Side-chain choices in a minibinder for a CdiI immunity protein

A glutamate stood out at the binding site, with basic and aromatic side chains of the starting binder gathered around it. It belonged to the target, a CdiI immunity protein domain-containing protein from Myxococcota. All structures and outcomes described here were computed predictions, untested by experiment.

Target sequence: MNTRDERLRQFFGGSFHQDWDAEGAASWQDVIKHYAATVPRPLVVGIRNDLEEWLNESANDESQNLPPSFGCDYDPRSDGFTERQWVSQIVAELDRLLQN

Starting minibinder, 85 residues: SLEDEIAEKLLKDLQFKVDRLEKAGAPASLISSLKSVIDELEAAKKSGDPTLLKEAIEFAISMNAMIESKMPFYDARIAELEAQQ

Folding the sequences together gives this model.
């Protein structure tokens, strides 16, 4: 079975790769909405928990970045957020979408 | 078994998509993400553990659906590249 880091690599590399906006997403929130609408709910919950776990493990380093090996091509600092702040917003967005 | 048959069909579908993405010049991280799903499904099949296999099948189904949703964009890119030859 995949490790958490491998699941996160698959998530970021598949969702926020170099062409993520060219595929038609207007924002990172659109990418998350599409993911939640496409992937079965139990697996969406799993990724949400993996992201929260990553946040908890990095709580003592406010500047910690996602590993480059995750293949994330979106840079939230261009919108005024640290990567940890952005990942926290992803968790919040997934929680909102999972409510219904 | 039924799970083995489902996994074999998924592996064929996923590999087809890898081949199409490679032909389209899709991002390496997208292709690598999909290849990793294939590798994990093959490992779960080889393990002989039916719980691991069922879990890997569910994940592969989700990734197959995600890639399927992207295929119109990449198929259009293939058509553009072939027209330029």
């Amino acid at each position: 079975m995949n490790t958490r880091d491998e699941r996160l690599r698959q998530f970021f590399g598949g969702s926020f790769h170099q062409d993520w906006d060219a595929e038609g997403a207007a924002s990172w929130q659109d990418v998350i909405k599409h993911y939640a609408a496409t992937v079965p709910r139990p697996l969406v919950v799993g990724i949400r928990n993996d992201l929260e776990e990553w946040l908890n493990e990095s709580a003592n380093d406010e500047s910690q970045n996602l590993p480059p090996s995750f293949g994330c091509d979106y840079d939230p600092r261009s919108d005024g957020f640290t990567e940890r702040q952005w990942v926290s917003q992803i968790v919040a967005e997934l929680d909102r979408l999972l409510q219904n | 078994s039924l799970e083995d048959e489902i996994a074999e069909k998924l592996l064929k579908d996923l590999q087809f998509k890898v081949d199409r993405l490679e032909k389209a010049g899709a991002p390496a991280s997208l292709i690598s993400s999909l290849k990793s799903v294939i590798d994990e499904l093959e490992a779960a099949k080889k393990s002989g553990d039916p719980t691991l296999l069922k879990e890997a099948i569910e994940f592969a189904i989700s990734m197959n659906a995600m890639i399927e949703s992207k295929m119109p964009f990449y198929d259009a890119r293939i058509a553009e590249l072939e027209a330029q030859q």

That glutamate was Glu23. The binder's third helix ran past it and along the target's His34, Tyr35, Thr38, Val39, Pro40 and Leu43. The binder's second helix and the preceding loop met the target between Glu6 and Asp19. Each mutant carried one substitution in the binder and was compared with the parent sequence, meaning the best design up to that point. Only a predicted improvement was carried forward.

L30K changed a leucine in the second helix that lay against the target's Gly14 and His17 and shared a backbone hydrogen bond with its Gly13. In the prediction, the mutant looked like a far worse binder than the parent sequence. No reliable bound arrangement emerged. Lysine probably brought a charge too close to the target's backbone, where it would lose water without adequate compensation.

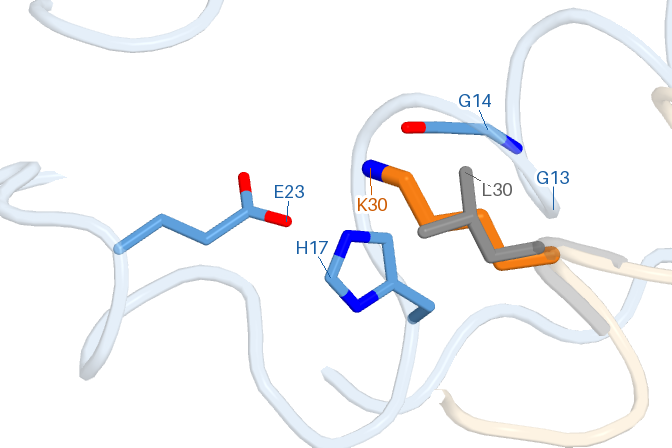
L30K laid onto the parent's pose, with the old side chain gray, the new one orange, and target residues Gly13, Gly14, His17 and Glu23 blue. Throughout, dashed lines are the polar contacts of just the one model drawn; the text goes by what most predictions agree on, which may be fewer bonds.

M66Y replaced a third-helix methionine that rested on the target's His34, Tyr35 and Thr38. It was best thought of as a large upgrade to predicted binding, and the mutant became the parent sequence. Tyr66 kept those neighbors, reached the target's Val39 and formed a hydrogen bond with its Ser15. Elsewhere, binder Ser36 gained a hydrogen bond to target Arg9. Tyrosine seemed to suit this patch because its ring supplied a broad packing surface while holding a hydroxyl within reach of a polar partner.

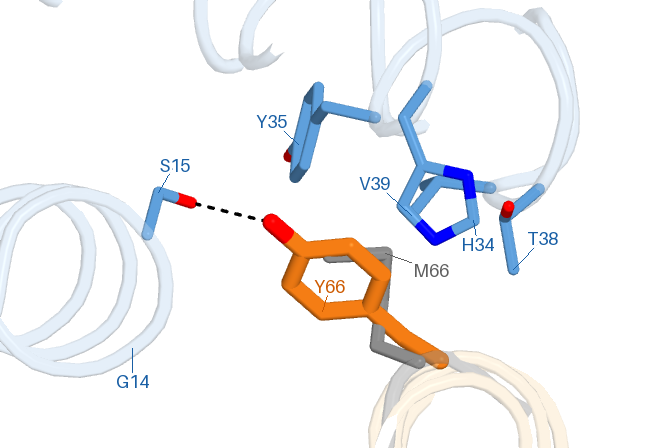
M66Y with target residues Ser15, His34, Tyr35, Thr38 and Val39.

F59D put aspartate in place of a third-helix phenylalanine that touched the target's Gln10 and Leu43. The predicted call was greatly reduced binding. The binder could no longer be placed on the target with confidence. A short, charged side chain was presumably a poor substitute for a ring that had covered a hydrophobic leucine.

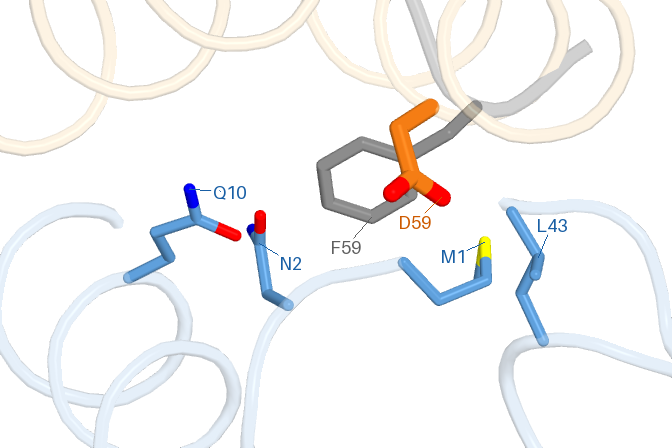
F59D laid onto the parent's pose, with target residues Met1, Asn2, Gln10 and Leu43.

E55I altered a third-helix glutamate that only grazed the target's Met1. The mutant was expected to bind about as tightly as the parent sequence, which stayed in place. Ile55 made no lasting contact with the target, so its hydrophobic surface apparently had little to cover at this edge of the interface.

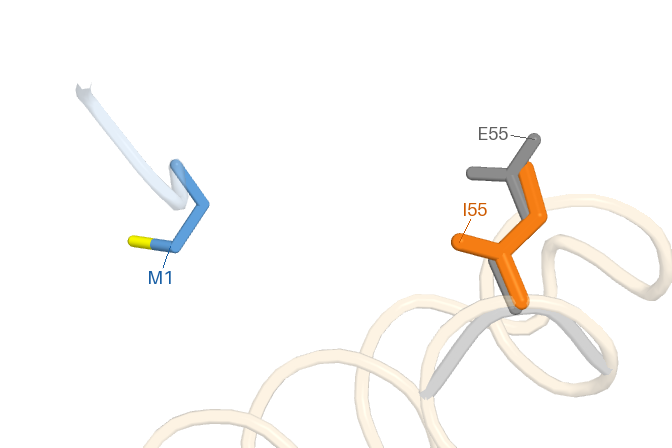
E55I with target residue Met1.

S62Y exchanged a third-helix serine, which sat against the target's Pro40, for tyrosine. As modelled, this looked like a much poorer binder than the parent sequence. Tyr62 touched the target's Val39, Pro40 and Leu43, but binder Tyr66 lost its contact with Val39. The new ring may have crowded the one a helical turn away, a reminder that a side chain can touch more of the target while disturbing its own neighbors.

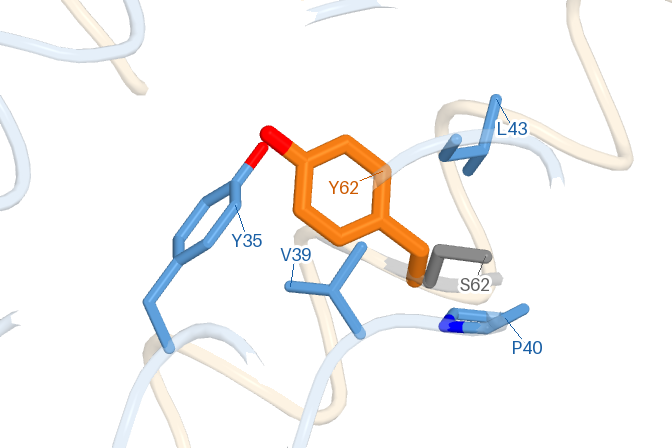
S62Y with target residues Tyr35, Val39, Pro40 and Leu43.

S29Q lengthened a serine near the start of the second helix, beside the target's Gly13 and Gly71. It amounted to a downgrade in predicted binding. Gln29 retained both neighbors and also reached the target's His17, so the contacts did not explain the decline. The cost of ordering a longer, more flexible side chain was one possibility.

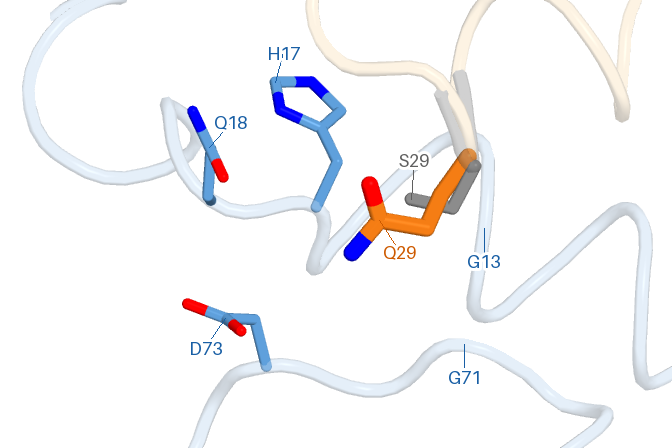
S29Q with target residues Gly13, His17 and Gly71.

Y74L replaced a third-helix tyrosine that both leaned on the target's Glu23 and hydrogen-bonded to it. The prediction called for a steep fall in binding. The complex had no dependable geometry. Leucine remained hydrophobic but offered neither a flat ring nor a hydroxyl for the carboxylate, and either loss could have contributed.

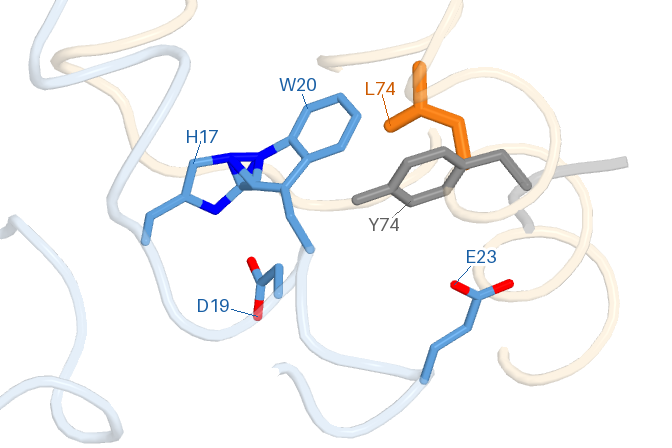
Y74L with target residues His17, Asp19, Trp20 and Glu23.

L30H returned to the leucine that lay over the target's Gly14 and His17 and bonded through its backbone to Gly13. By the prediction, it probably left the binder holding the target far less tightly. Yet His30 preserved those contacts and added a hydrogen bond to target His17. Binder Ser33 came against target Gly13, while binder Ser36 lost its bond to target Arg9. These shifts did not clearly account for so large a drop, but together with L30K the result suggested a preference for a nonpolar side chain of leucine's shape.

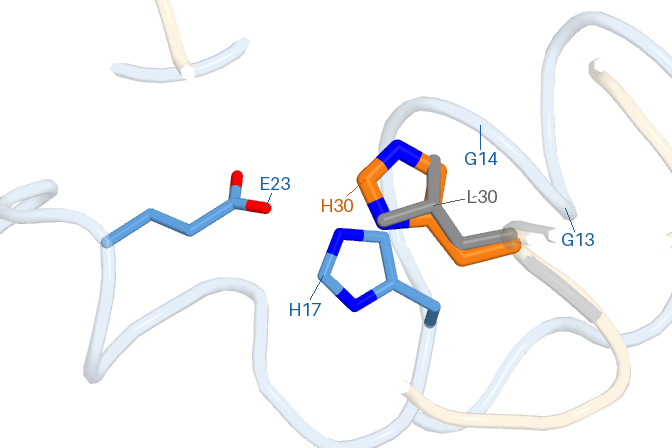
L30H with target residues Gly13, Gly14, His17 and Glu23.

Y66F removed the hydroxyl from the tyrosine that bonded to the target's Ser15 and nestled among its His34, Tyr35, Thr38 and Val39. The computed mutant looked like a far weaker binder than the parent sequence. Phe66 still met His34, Tyr35 and Val39 and now touched the target's Gly14, but the Ser15 bond and the Thr38 contact were gone. The hydroxyl therefore seemed important, perhaps for positioning the ring as well as for the bond itself.

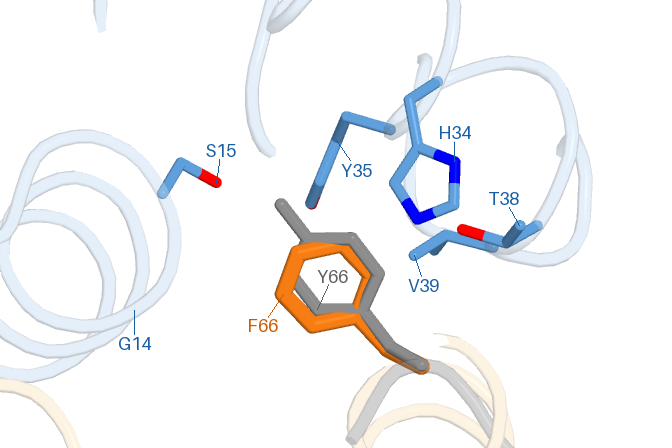
Y66F with target residues Gly14, Ser15, His34, Tyr35, Thr38 and Val39.

Y74F made the same chemical change at the tyrosine that lay on, and bonded to, the target's Glu23. It could be read as a downgrade to predicted binding. Phe74 stayed against the glutamate without the hydrogen bond. Because the decline was milder than with leucine, the ring and the hydroxyl each appeared to contribute.

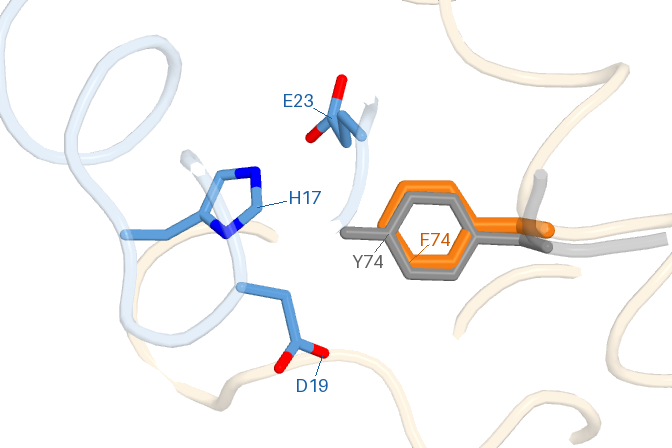
Y74F with target residues His17, Asp19 and Glu23.

Y66R put arginine where tyrosine had linked the target's Ser15 with the patch around its Tyr35. The predicted verdict was a severe loss of binding. No trustworthy placement of the binder was found. Arginine can donate hydrogen bonds, but its flexible, charged side chain probably could not reproduce the fit of a ring against this partly nonpolar surface.

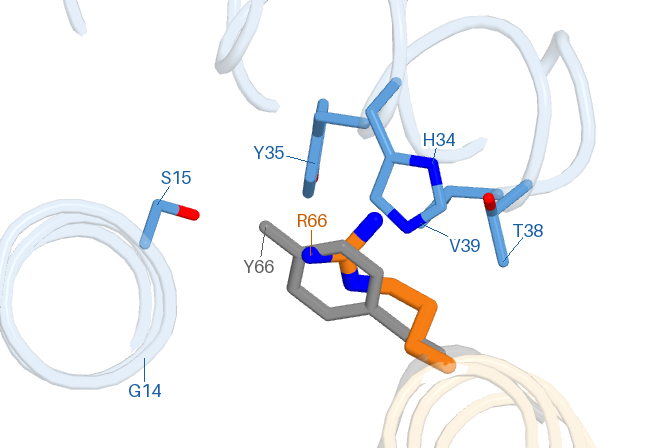
Y66R laid onto the parent's pose, with target residues Ser15, His34, Tyr35, Thr38 and Val39.

S69D changed a third-helix serine that was hydrogen-bonded to the target's His34. The mutant was expected to bind less tightly than the parent sequence. Asp69 still bonded to the histidine, leaving no obvious explanation in the contacts. Partly stripping water from a carboxylate may have cost more than the bond returned.

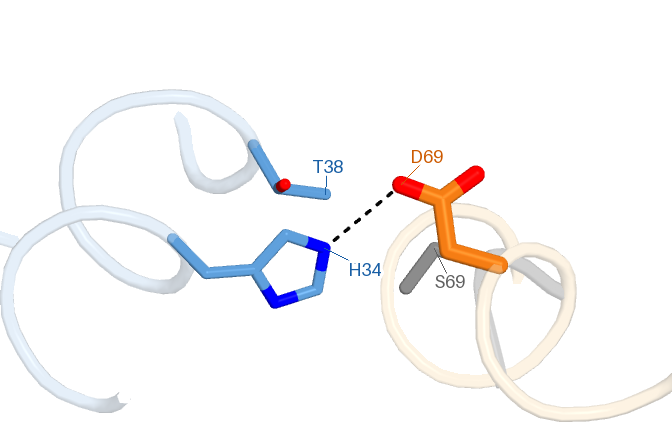
S69D with target residues His34 and Thr38.

Y74M set methionine in place of the tyrosine paired with the target's Glu23. In the model it looked like a much worse binder than the parent sequence, and its position on the target was uncertain. Methionine had length and flexibility, but these apparently could not stand in for a rigid ring bearing a hydrogen-bond donor.

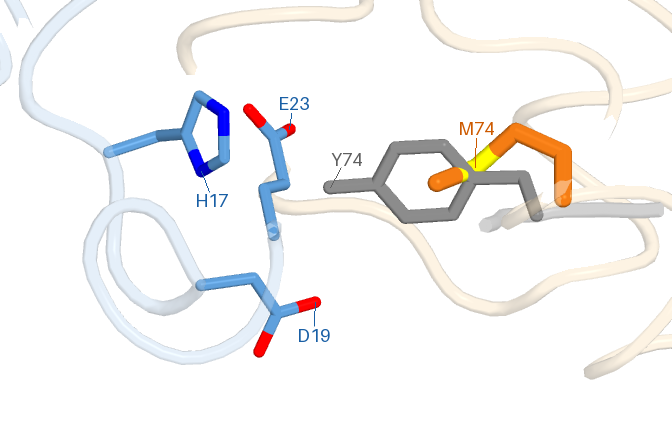
Y74M laid onto the parent's pose, with target residues His17, Asp19 and Glu23.

Y74K introduced a positive charge where the same tyrosine had met the target's negatively charged Glu23. It came out as a major downgrade to computed binding. There was no credible complex in which to identify a salt bridge. Opposite charge alone seemed insufficient, perhaps because the binder's Lys70 and Arg77 already lay close by, paired with the target's Glu23 and Asp19 respectively.

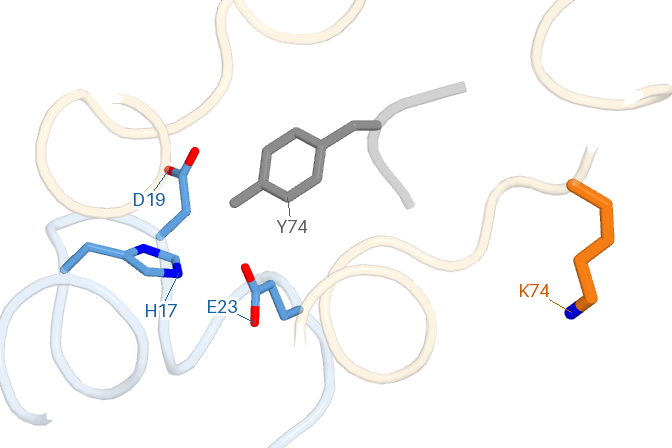
Y74K laid onto the parent's pose, with target residues His17, Asp19 and Glu23.

Y74V traded that tyrosine, with its packing and hydrogen bond to target Glu23, for a small branched residue. The predicted call was sharply weakened binding. The binding mode could not be assigned reliably. Valine was probably too short to reach the glutamate, and its branching next to the backbone is also less favorable in a helix.

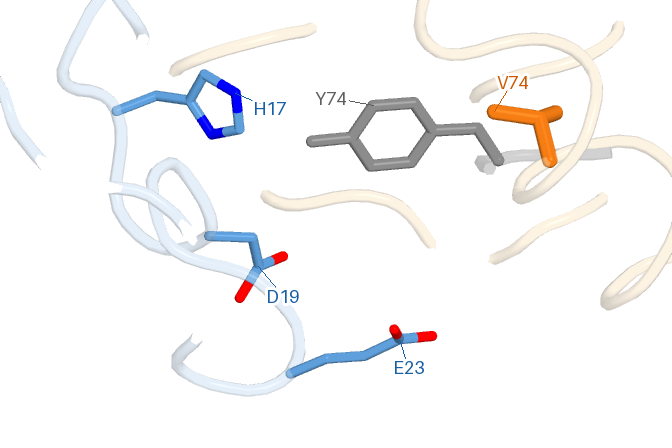
Y74V with target residues His17, Asp19 and Glu23.

S69T added a methyl group to the serine that bonded to the target's His34. According to the prediction, it probably left the binder gripping the target more tightly, and the mutant became the parent sequence. Thr69 kept the hydrogen bond and also pressed against the histidine, although binder Ser36 lost its bond to target Arg9. Unlike aspartate, threonine preserved a neutral hydroxyl, and the added packing was the likely source of the gain.

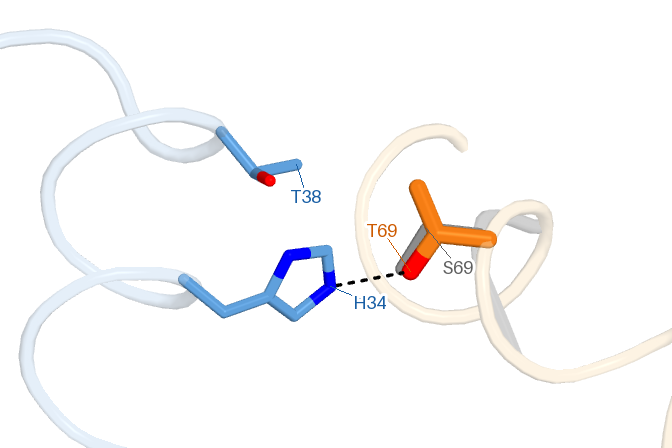
S69T with target residues His34 and Thr38.

Y74E, made in this new parent sequence, placed a glutamate where tyrosine had engaged the target's Glu23. The modelled mutant looked like a far poorer binder. It yielded no convincing bound structure. Repulsion between the carboxylates was plausible, but neutral and positive replacements without a ring had also fared very badly, so losing the tyrosine may have been enough.

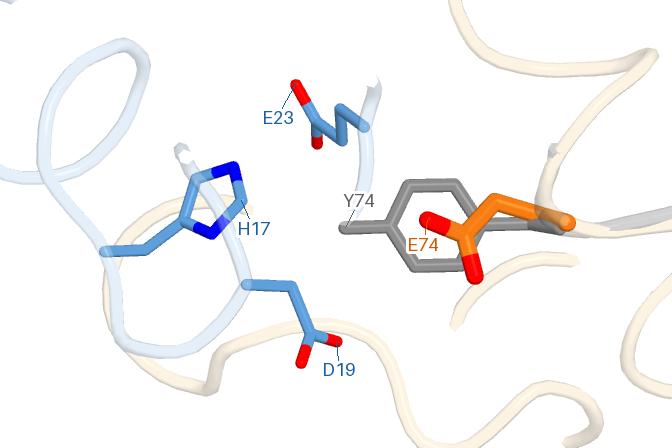
Y74E laid onto the parent's pose, with target residues His17, Asp19 and Glu23.

Y66F was then made with Thr69 present, again changing the tyrosine that bonded to the target's Ser15 and touched its His34, Tyr35, Thr38 and Val39. It was best read as a downgrade to predicted binding, though a smaller one than before. Phe66 retained all of that packing but lacked the Ser15 bond, and binder Ser29 lost its hydrogen bond to the backbone of target Gly13. A decline in both backgrounds strengthened the inference that the hydroxyl mattered.

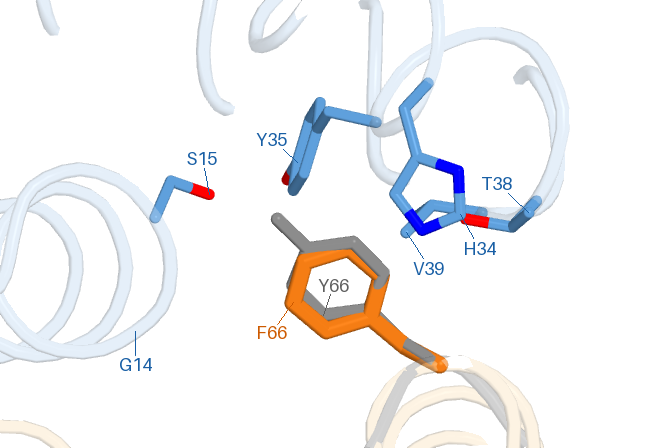
Y66F in the Thr69 background, with target residues Ser15, His34, Tyr35, Thr38 and Val39.

The best design overall carried M66Y and S69T. It had a confidently modelled interface and was predicted to bind far better than the starting design.

Final sequence: SLEDEIAEKLLKDLQFKVDRLEKAGAPASLISSLKSVIDELEAAKKSGDPTLLKEAIEFAISMNAYIETKMPFYDARIAELEAQQ

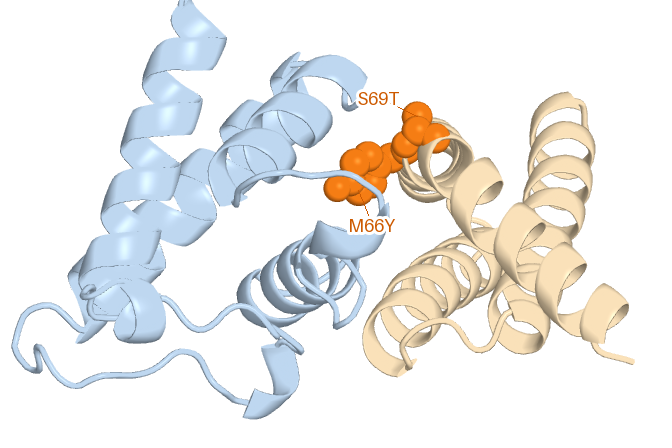
The whole final complex, with the target pale blue, the binder pale orange, and the substituted side chains Tyr66 and Thr69 as orange spheres.

Against this target, the predictions favored tyrosine at binder positions 66 and 74, where a ring could pack while its hydroxyl found a partner, the target's Ser15 for the former and Glu23 for the latter. They preferred threonine at binder position 69, offering a small, neutral hydrogen-bonding group and some packing against target His34. They also favored keeping the nonpolar Leu30 over the target's Gly14 and His17, and Phe59 against its Gln10 and Leu43, although few alternatives were tried there. The salt bridges from binder Lys70 and Arg77 persisted in the final design, but no substitution tested their worth.

The predictions disfavored every replacement tried for the binder's Tyr66 and Tyr74, especially those without an aromatic ring, along with lysine or histidine at position 30 and aspartate at 59 or 69. Isoleucine at the peripheral position 55 made no appreciable difference. At binder positions 29 and 62, they favored keeping a small serine over the larger side chains tried, even though those touched more of the target.